A protein surface that mixes oily and charged side chains sets a binder two tasks at once: to cover the nonpolar groups closely, and to avoid cutting charges off from water without offering them a partner. The ribosomal silencing factor RsfS from Bacteroidota presents such a surface, with aromatic and aliphatic residues lying among acidic and basic ones.

The target sequence is: MIKNRNFENQLIVDAVVDSMKSKKAKNIVVMDFGRMRQMVCDYFVICQAANTPQAEAIADSIIYNLRHTPGLHPIGIEGRQNAEWILLDYGSVVVHVFQEKARQFYRIEDLWADAEFTHVAETD

The starting minibinder, 86 residues long, is: MSEKVEKELERLKPILIMMMKAIVKRFLYRLKKVIDDDDDDDDDDDDDDDDDVEEDISRAFPEFVFEISPLLYLVYEREKEIRKRQ

A model of the two together, with the target as the first chain:
Amino acid sequence: MIKNRNFENQLIVDAVVDSMKSKKAKNIVVMDFGRMRQMVCDYFVICQAANTPQAEAIADSIIYNLRHTPGLHPIGIEGRQNAEWILLDYGSVVVHVFQEKARQFYRIEDLWADAEFTHVAETD
Amino acid sequence: MSEKVEKELERLKPILIMMMKAIVKRFLYRLKKVIDDDDDDDDDDDDDDDDDVEEDISRAFPEFVFEISPLLYLVYEREKEIRKRQ
Repeated sequence: MIKNRNFENQLIVDAVVDSMKSKKAKNIVVMDFGRMRQMVCDYFVICQAANTPQAEAIADSIIYNLRHTPGLHPIGIEGRQNAEWILLDYGSVVVHVFQEKARQFYRIEDLWADAEFTHVAETD
Repeated sequence: MSEKVEKELERLKPILIMMMKAIVKRFLYRLKKVIDDDDDDDDDDDDDDDDDVEEDISRAFPEFVFEISPLLYLVYEREKEIRKRQ
């Protein structure tokens, strides 16, 4: 039997990752918090953009695609104006789009190193 | 030692602020959802009473506290760890 709740989250994660790939995002990482307690969400999906226009394009692609499939709107968006670190909150899945300098500086993955990490293969 | 603490807090502070902004928006979203549902004047056997609205409102704050606590604990543990090395 399929795990229904994890199935819905996996659909969201897959759609986010596909949207990131379509805009050539780099270093895509999925952090699964399912074994951890007291987390704000079930997944982080993190990627890297080379510059502000690409960061905005990645975020816009995610918002557009998730609106169509599976029909979701973000609860909140942070950091979109300067686009150094854009956060898209979909509840069970939180998306982070960093420019390279911001990703290297904040290193947010290190704060939750006990999560289960999946490093998504990059596309050329 | 206090220099290392200050550098770590300089990194953690913007992270905490970003995450707090997102969690605050979740809290406000949950409150707005409750208020908008209460303002619905559809009378199709909807016997909405104060108990349901009050219960939803009373859940929003504990959920906010639960969501922000791991971030505050993270900052606390990092500060405590550095202070012990002094």

Nothing here is measured at the bench; all structures and all effects on binding are a model's predictions. The binder initially lays helix 1 across the target's strands and an adjoining helical patch, while helix 2 touches a loop. Each mutant makes one change to the parent sequence, meaning the best design up to that point, and is judged against it.

Carrying M18H, the binder is predicted to attach less firmly. In the parent, M18 of helix 1 rests against target E78, W85 and L87; the mutant cannot be placed reliably. A flexible, nonpolar methionine can mould itself to tryptophan and leucine, which a rigid, polar imidazole probably does less well.

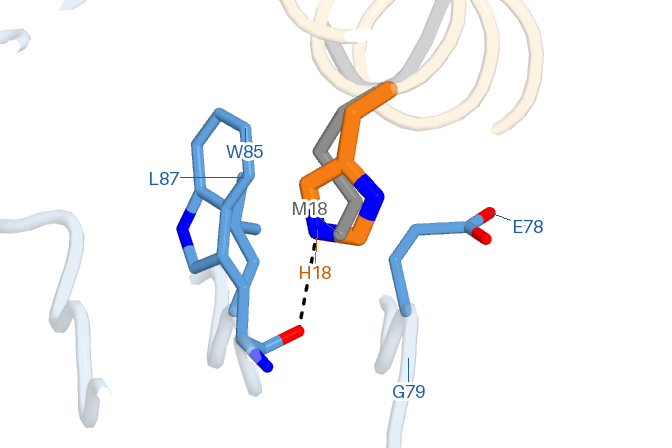
M18H beside target E78, W85 and L87, with the old side chain in gray, the new one in orange and target residues in blue. Here and below, any dashes link polar atoms that lie close in one sampled model; the text goes by what most predictions agree on, which may be fewer bonds.

Bearing the R78Q substitution, the binder is expected to bind with about unchanged strength. Neither arginine nor glutamine at this helix 2 position makes a lasting contact with the target, so there seems little to gain or lose. The parent stays.

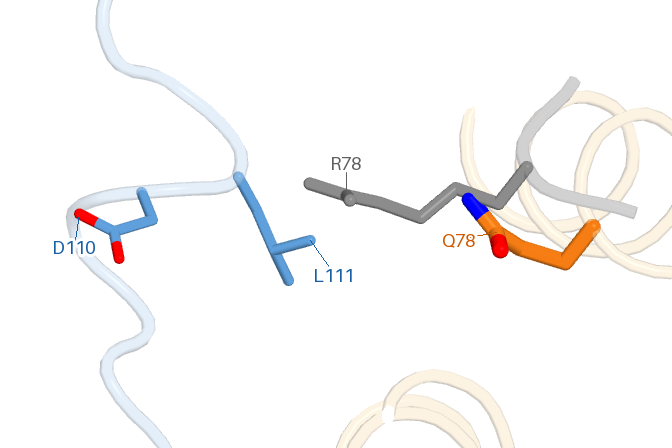
R78Q, with target D110 and L111.

Predicted affinity for R11A is severely compromised. R11, in helix 1, lies along target F105, Y106 and R107 and donates a hydrogen bond to the backbone of Y106. Alanine can make no such bond, and no dependable complex emerges. In this parent, the arginine's contacts apparently outweigh the cost of sitting near the positive R107.

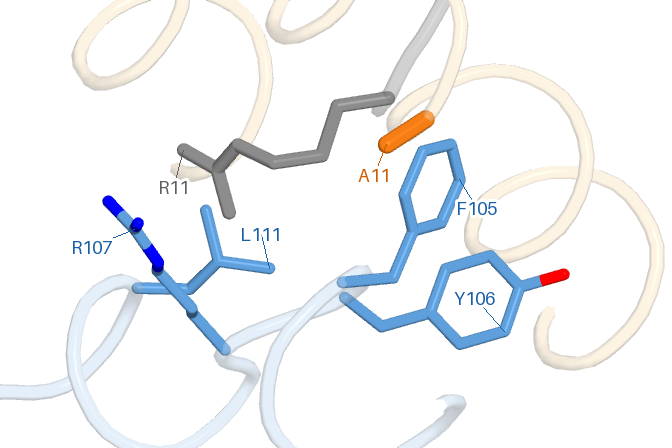
R11A, with target F105, Y106, R107 and L111.

With R26W, the binder is modelled as attaching far less firmly. R26 of helix 1 forms a salt bridge with target D89 and hydrogen bonds to the backbone of V40 and G91. The mutant's position on the target is uncertain, plausibly because a bulky, neutral indole cannot reproduce the guanidinium group's charge or its spread of donors.

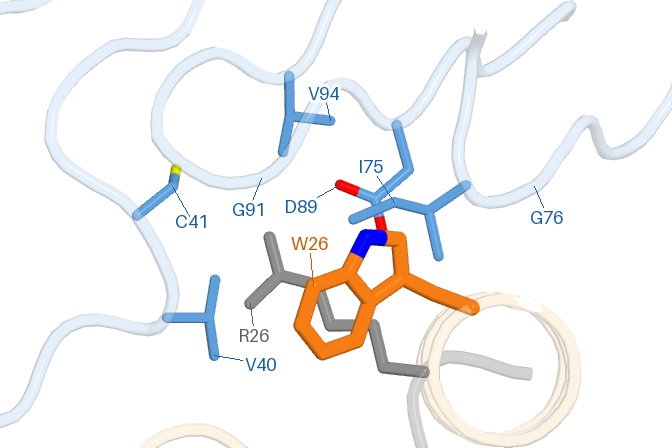
R26W laid onto the parent's pose, with target V40, D89 and G91 among the residues drawn.

The K21N substitution leaves predicted binding strength about the same. Lysine and asparagine at this helix 1 position both touch target E78, and neither forms a salt bridge with it. Being near an acid evidently does not make a positive charge necessary. The change is not retained.

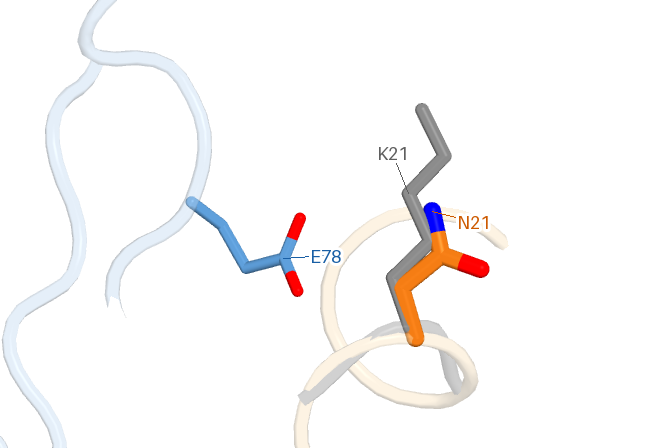
K21N, with target E78.

For Y29M, computed affinity falls. Y29, further along helix 1, covers target I75, whereas the methionine mutant has no well-defined binding mode. Both side chains can make nonpolar contact, so the broad, stiff face of the ring may be what suits this isoleucine.

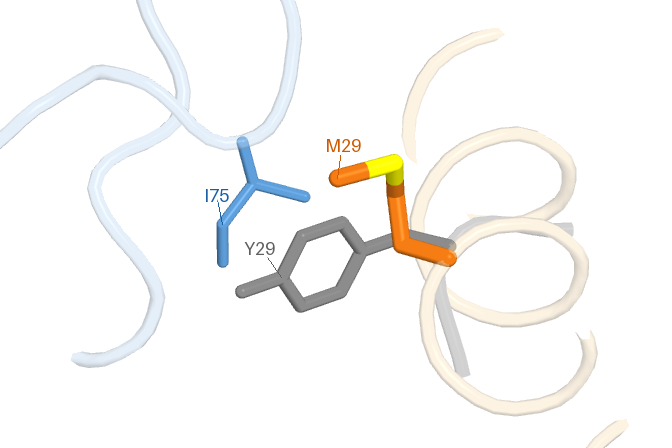
Y29M, with target I75.

Carrying I15M, the binder is expected to hold on much less firmly. I15 of helix 1 nestles among target W85, Y106, I108 and L111, and with methionine the model finds no convincing arrangement. Since the change preserves hydrophobicity, shape is the likelier cause: a compact, branched side chain gives way to a longer, more mobile one.

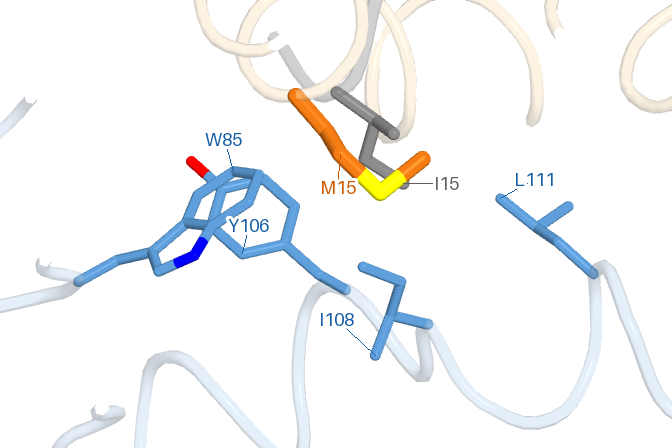
I15M, with target W85, Y106, I108 and L111.

Bearing K25E, the binder is predicted to bind far less strongly. K25, in helix 1, pairs with target E78 in a salt bridge and hydrogen bonds to the backbone of I77. The mutant does not dock reliably. Glutamate would set acid against acid and remove the hydrogen bond donor, a reasonable explanation for so large a loss.

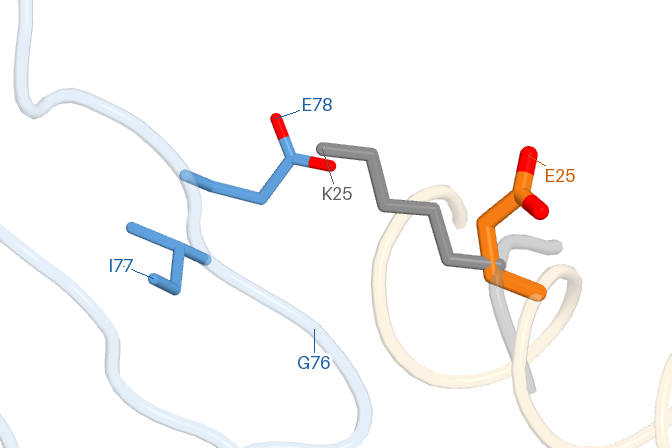
K25E, with target G76, I77 and E78.

Modelled affinity for R11Y is compromised. Tyrosine might seem a natural neighbour for target F105 and Y106, and it removes the positive charge near R107, yet the complex is left ill-defined. As with alanine, the loss of arginine's hydrogen bond to the Y106 backbone may be responsible. The starting design remains the parent.

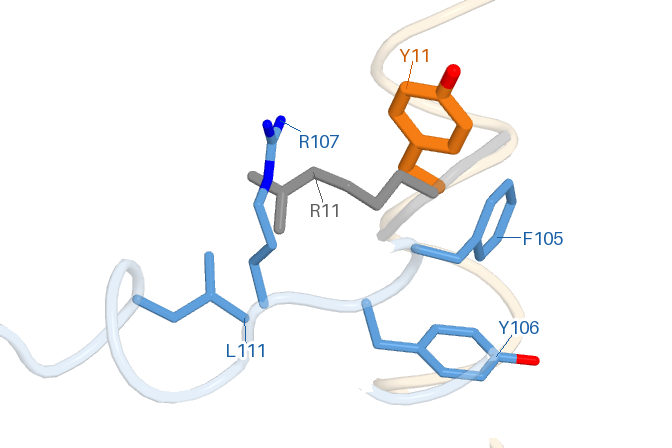
R11Y, with target F105, Y106, R107 and L111.

Carrying L74R, the binder is predicted to attach far more firmly. L74 of helix 2 only grazes target L111. Arginine lies against L111 and W112, hydrogen bonds to the L111 backbone and forms a salt bridge with D114. Its hydrocarbon stem and charged tip seem well matched to a nonpolar patch bordered by an acid.

The rest of the interface adjusts. Binder E8 gains a salt bridge with target R107, binder M19 meets target F44, and binder R78 reaches target L111. Meanwhile, binder L12 and I15 leave L111, and binder R11 leaves target Y106. This mutant becomes the parent sequence.

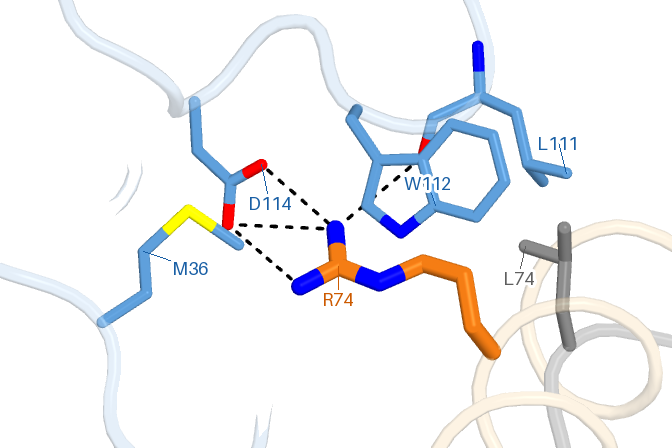
L74R, with target M36, L111, W112 and D114.

With the R78I substitution, the binder is computed to bind less strongly. R78 now touches target L111, and isoleucine does not maintain that contact. Binder R74 also loses its bridge to target D114, and binder L71 parts from target W112, although binder R11 regains target Y106. A position that seemed idle in the starting design may now help to seat helix 2.

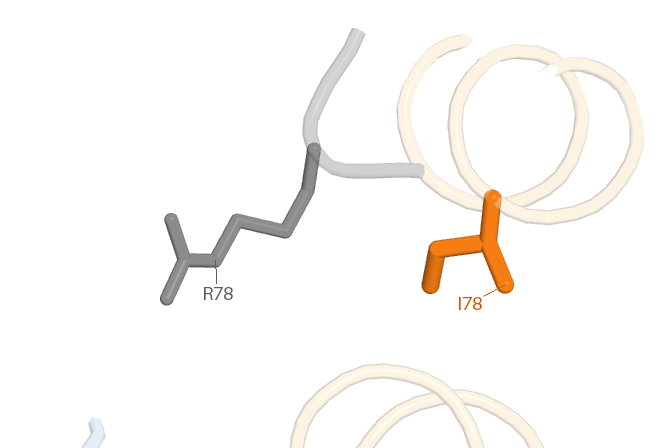
R78I, with the parent laid onto the mutant's pose and no target residue near enough to be drawn.

Predicted affinity for L71S drops sharply. In the parent, L71 of helix 2 leans on target W112; with serine, the binder's placement is in doubt. A small hydroxyl-bearing side chain probably leaves the indole poorly covered, and it is also less favourable in a helix.

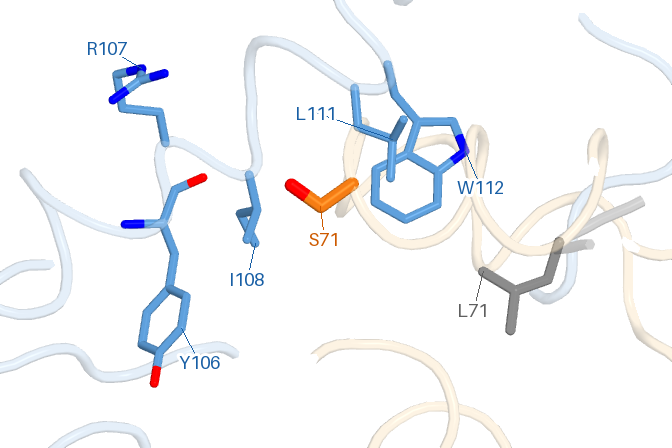
L71S laid onto the parent's pose, with target L111 and W112 among the residues drawn.

Carrying R74I, the binder is expected to attach much less firmly. Isoleucine still touches target W112 but gives up the contact and hydrogen bond with L111 and the salt bridge with D114. Binder R11 returns to target Y106, and binder L12 and I15 to target L111, without making up the loss. Nonpolar contact alone appears insufficient here.

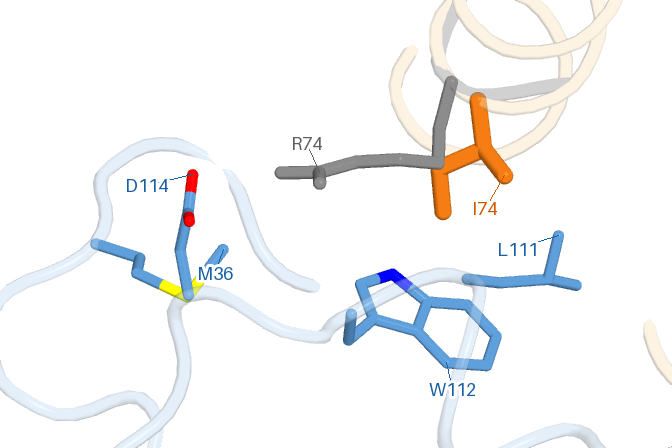
R74I, with target M36, L111, W112 and D114.

Bearing R74Q, the binder is modelled as binding far less strongly. Glutamine likewise keeps only the contact with target W112, while binder R11 recovers target Y106. An amide can donate hydrogen bonds, but it is neutral and the side chain is shorter. Taken together, leucine, isoleucine and glutamine suggest that this position needs arginine's reach and charge.

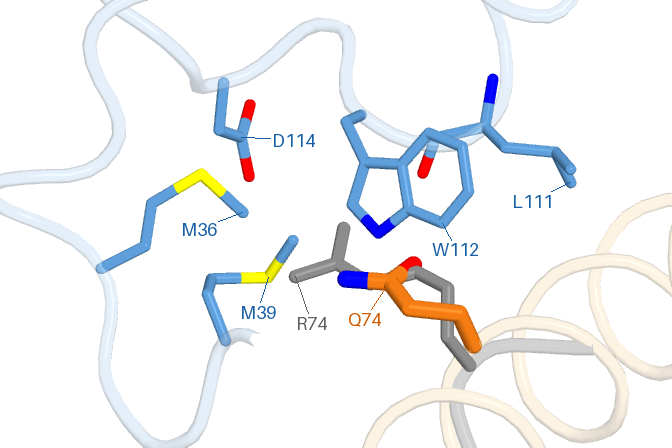
R74Q, with target M36, M39, L111, W112 and D114.

For A22H, computed affinity is severely compromised. The methyl group of A22, in helix 1, sits against target L87, and the histidine mutant finds no trustworthy fit. The helix probably runs too close to the target's strands here to admit a ring.

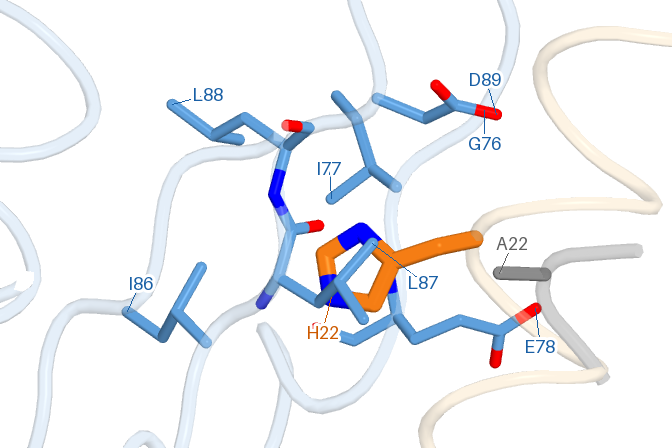
A22H laid onto the parent's pose, with target I77, E78, L87 and D89 among the residues drawn.

With P70Y, the binder is predicted to attach less firmly. P70 of helix 2 touches target Q38, and tyrosine keeps that contact while adding M39. However, binder M19 loses target F44 and binder I23 loses target V40. The larger side chain may win its local contact at the price of easing helix 1 away from the surface.

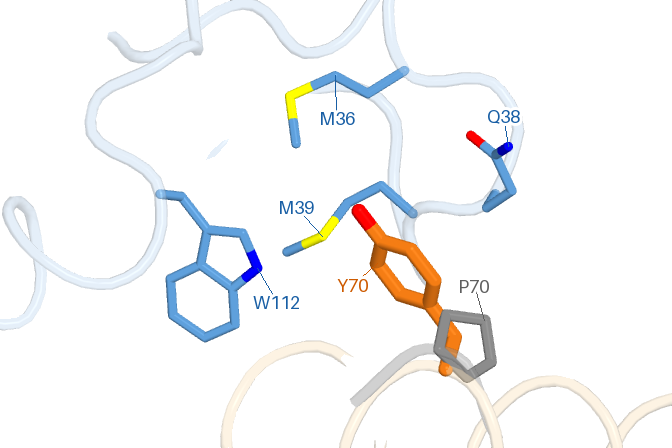
P70Y, with target M36, Q38, M39 and W112.

Bearing the E67A substitution, the binder is expected to bind much less strongly. Glutamate and alanine at this helix 2 position both merely brush target V40, and the only other difference is that binder R11 regains target Y106. The contacts do not explain this result.

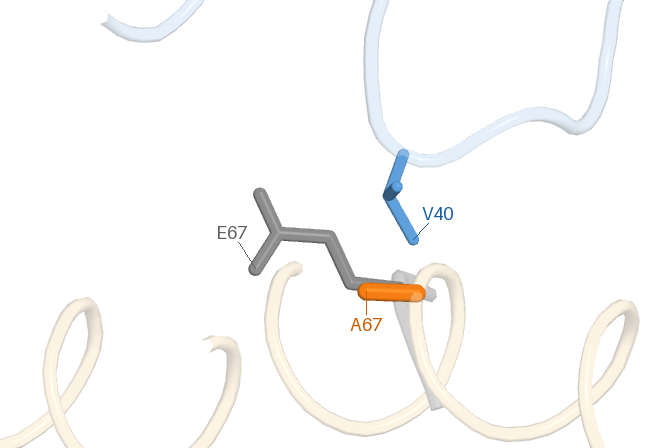
E67A, with target V40.

Predicted affinity for R11A, now made in the parent containing R74, is improved. Here R11 touches target F105 and R107 but no longer hydrogen bonds to Y106, and its charge still lies near that of R107. Alanine fits against F105 and Y106 and removes the like-charge pairing. The same change was very costly in the starting design; a likely reading is that, once L74R has rearranged the interface, the arginine has lost its main benefit but kept its penalty. This mutant becomes the parent sequence.

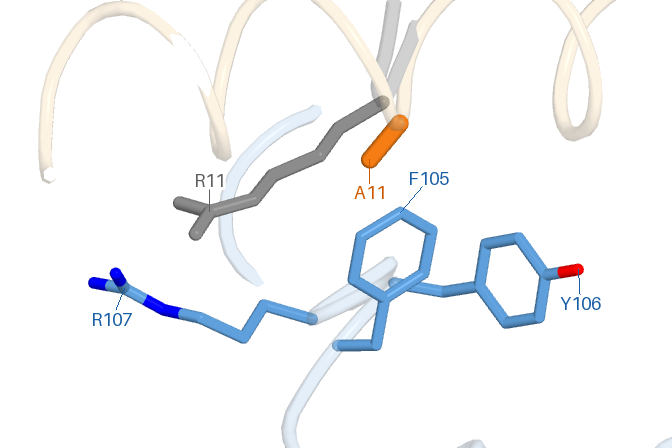
R11A, with target F105, Y106 and R107.

Carrying I15V, the binder is predicted to attach with about equal firmness. Valine preserves isoleucine's contacts with target W85, Y106 and I108. Binder E8 makes additional contact with target R107, while binder M18 slips off target L87. Branching may matter more than one extra carbon, which would fit the methionine result, although that came from an earlier parent. I15 is kept.

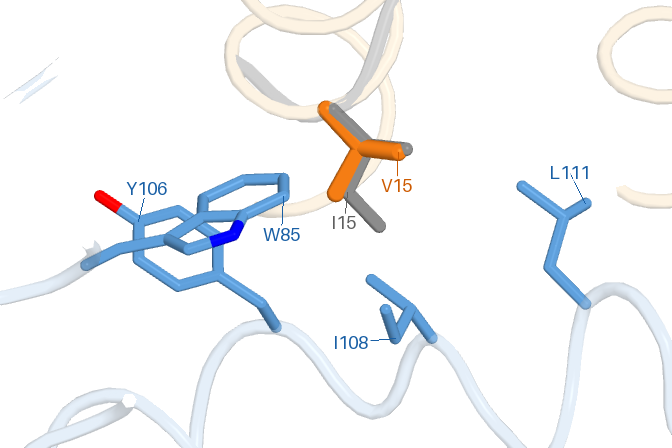
I15V, with target W85, Y106, I108 and L111.

The best design overall therefore carries L74R and R11A. It is predicted to bind far more strongly than the starting design, and its interface is modelled with confidence.

Its sequence is: MSEKVEKELEALKPILIMMMKAIVKRFLYRLKKVIDDDDDDDDDDDDDDDDDVEEDISRAFPEFVFEISPLLYRVYEREKEIRKRQ

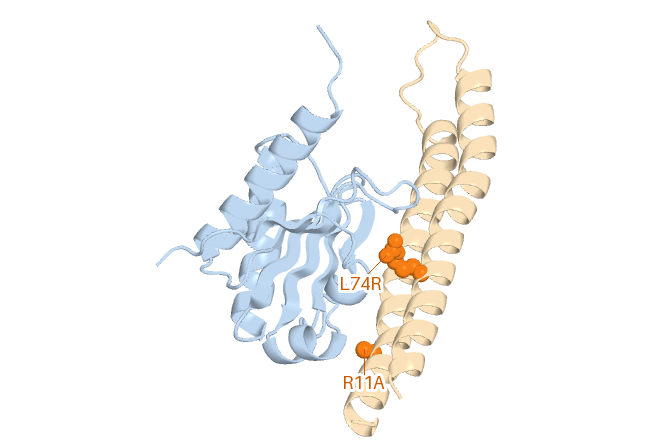
The whole final complex, with the target in pale blue, the binder in pale orange and the side chains that differ from the start as orange spheres.

On helix 1, the predictions favor nonpolar side chains of well-matched shape: isoleucine or valine at binder position 15 against target W85, Y106 and I108, methionine at 18 beside target W85 and L87, a small alanine at 22 over L87, and an aromatic ring at 29 on target I75. Alongside these, they favor binder K25 and R26, each of which pairs with a target acid, E78 and D89 respectively, and also hydrogen bonds to the target's backbone. Binder position 21 tolerates a neutral polar residue.

On helix 2, they favor arginine at 74 above all, spanning target L111, W112 and D114, with binder L71 against W112 and binder R78 against L111. Binder E67 is best retained, though the reason is unclear. With R74 in place, alanine is preferred at binder position 11, next to target F105, Y106 and R107; in the starting design, arginine is preferred there.

The changes they disfavor are rings at binder positions 18, 22, 26 and 70, methionine at 15 or 29, an acid at 25, serine at 71, isoleucine at 78 once R74 is present, and shorter, neutral side chains at 74.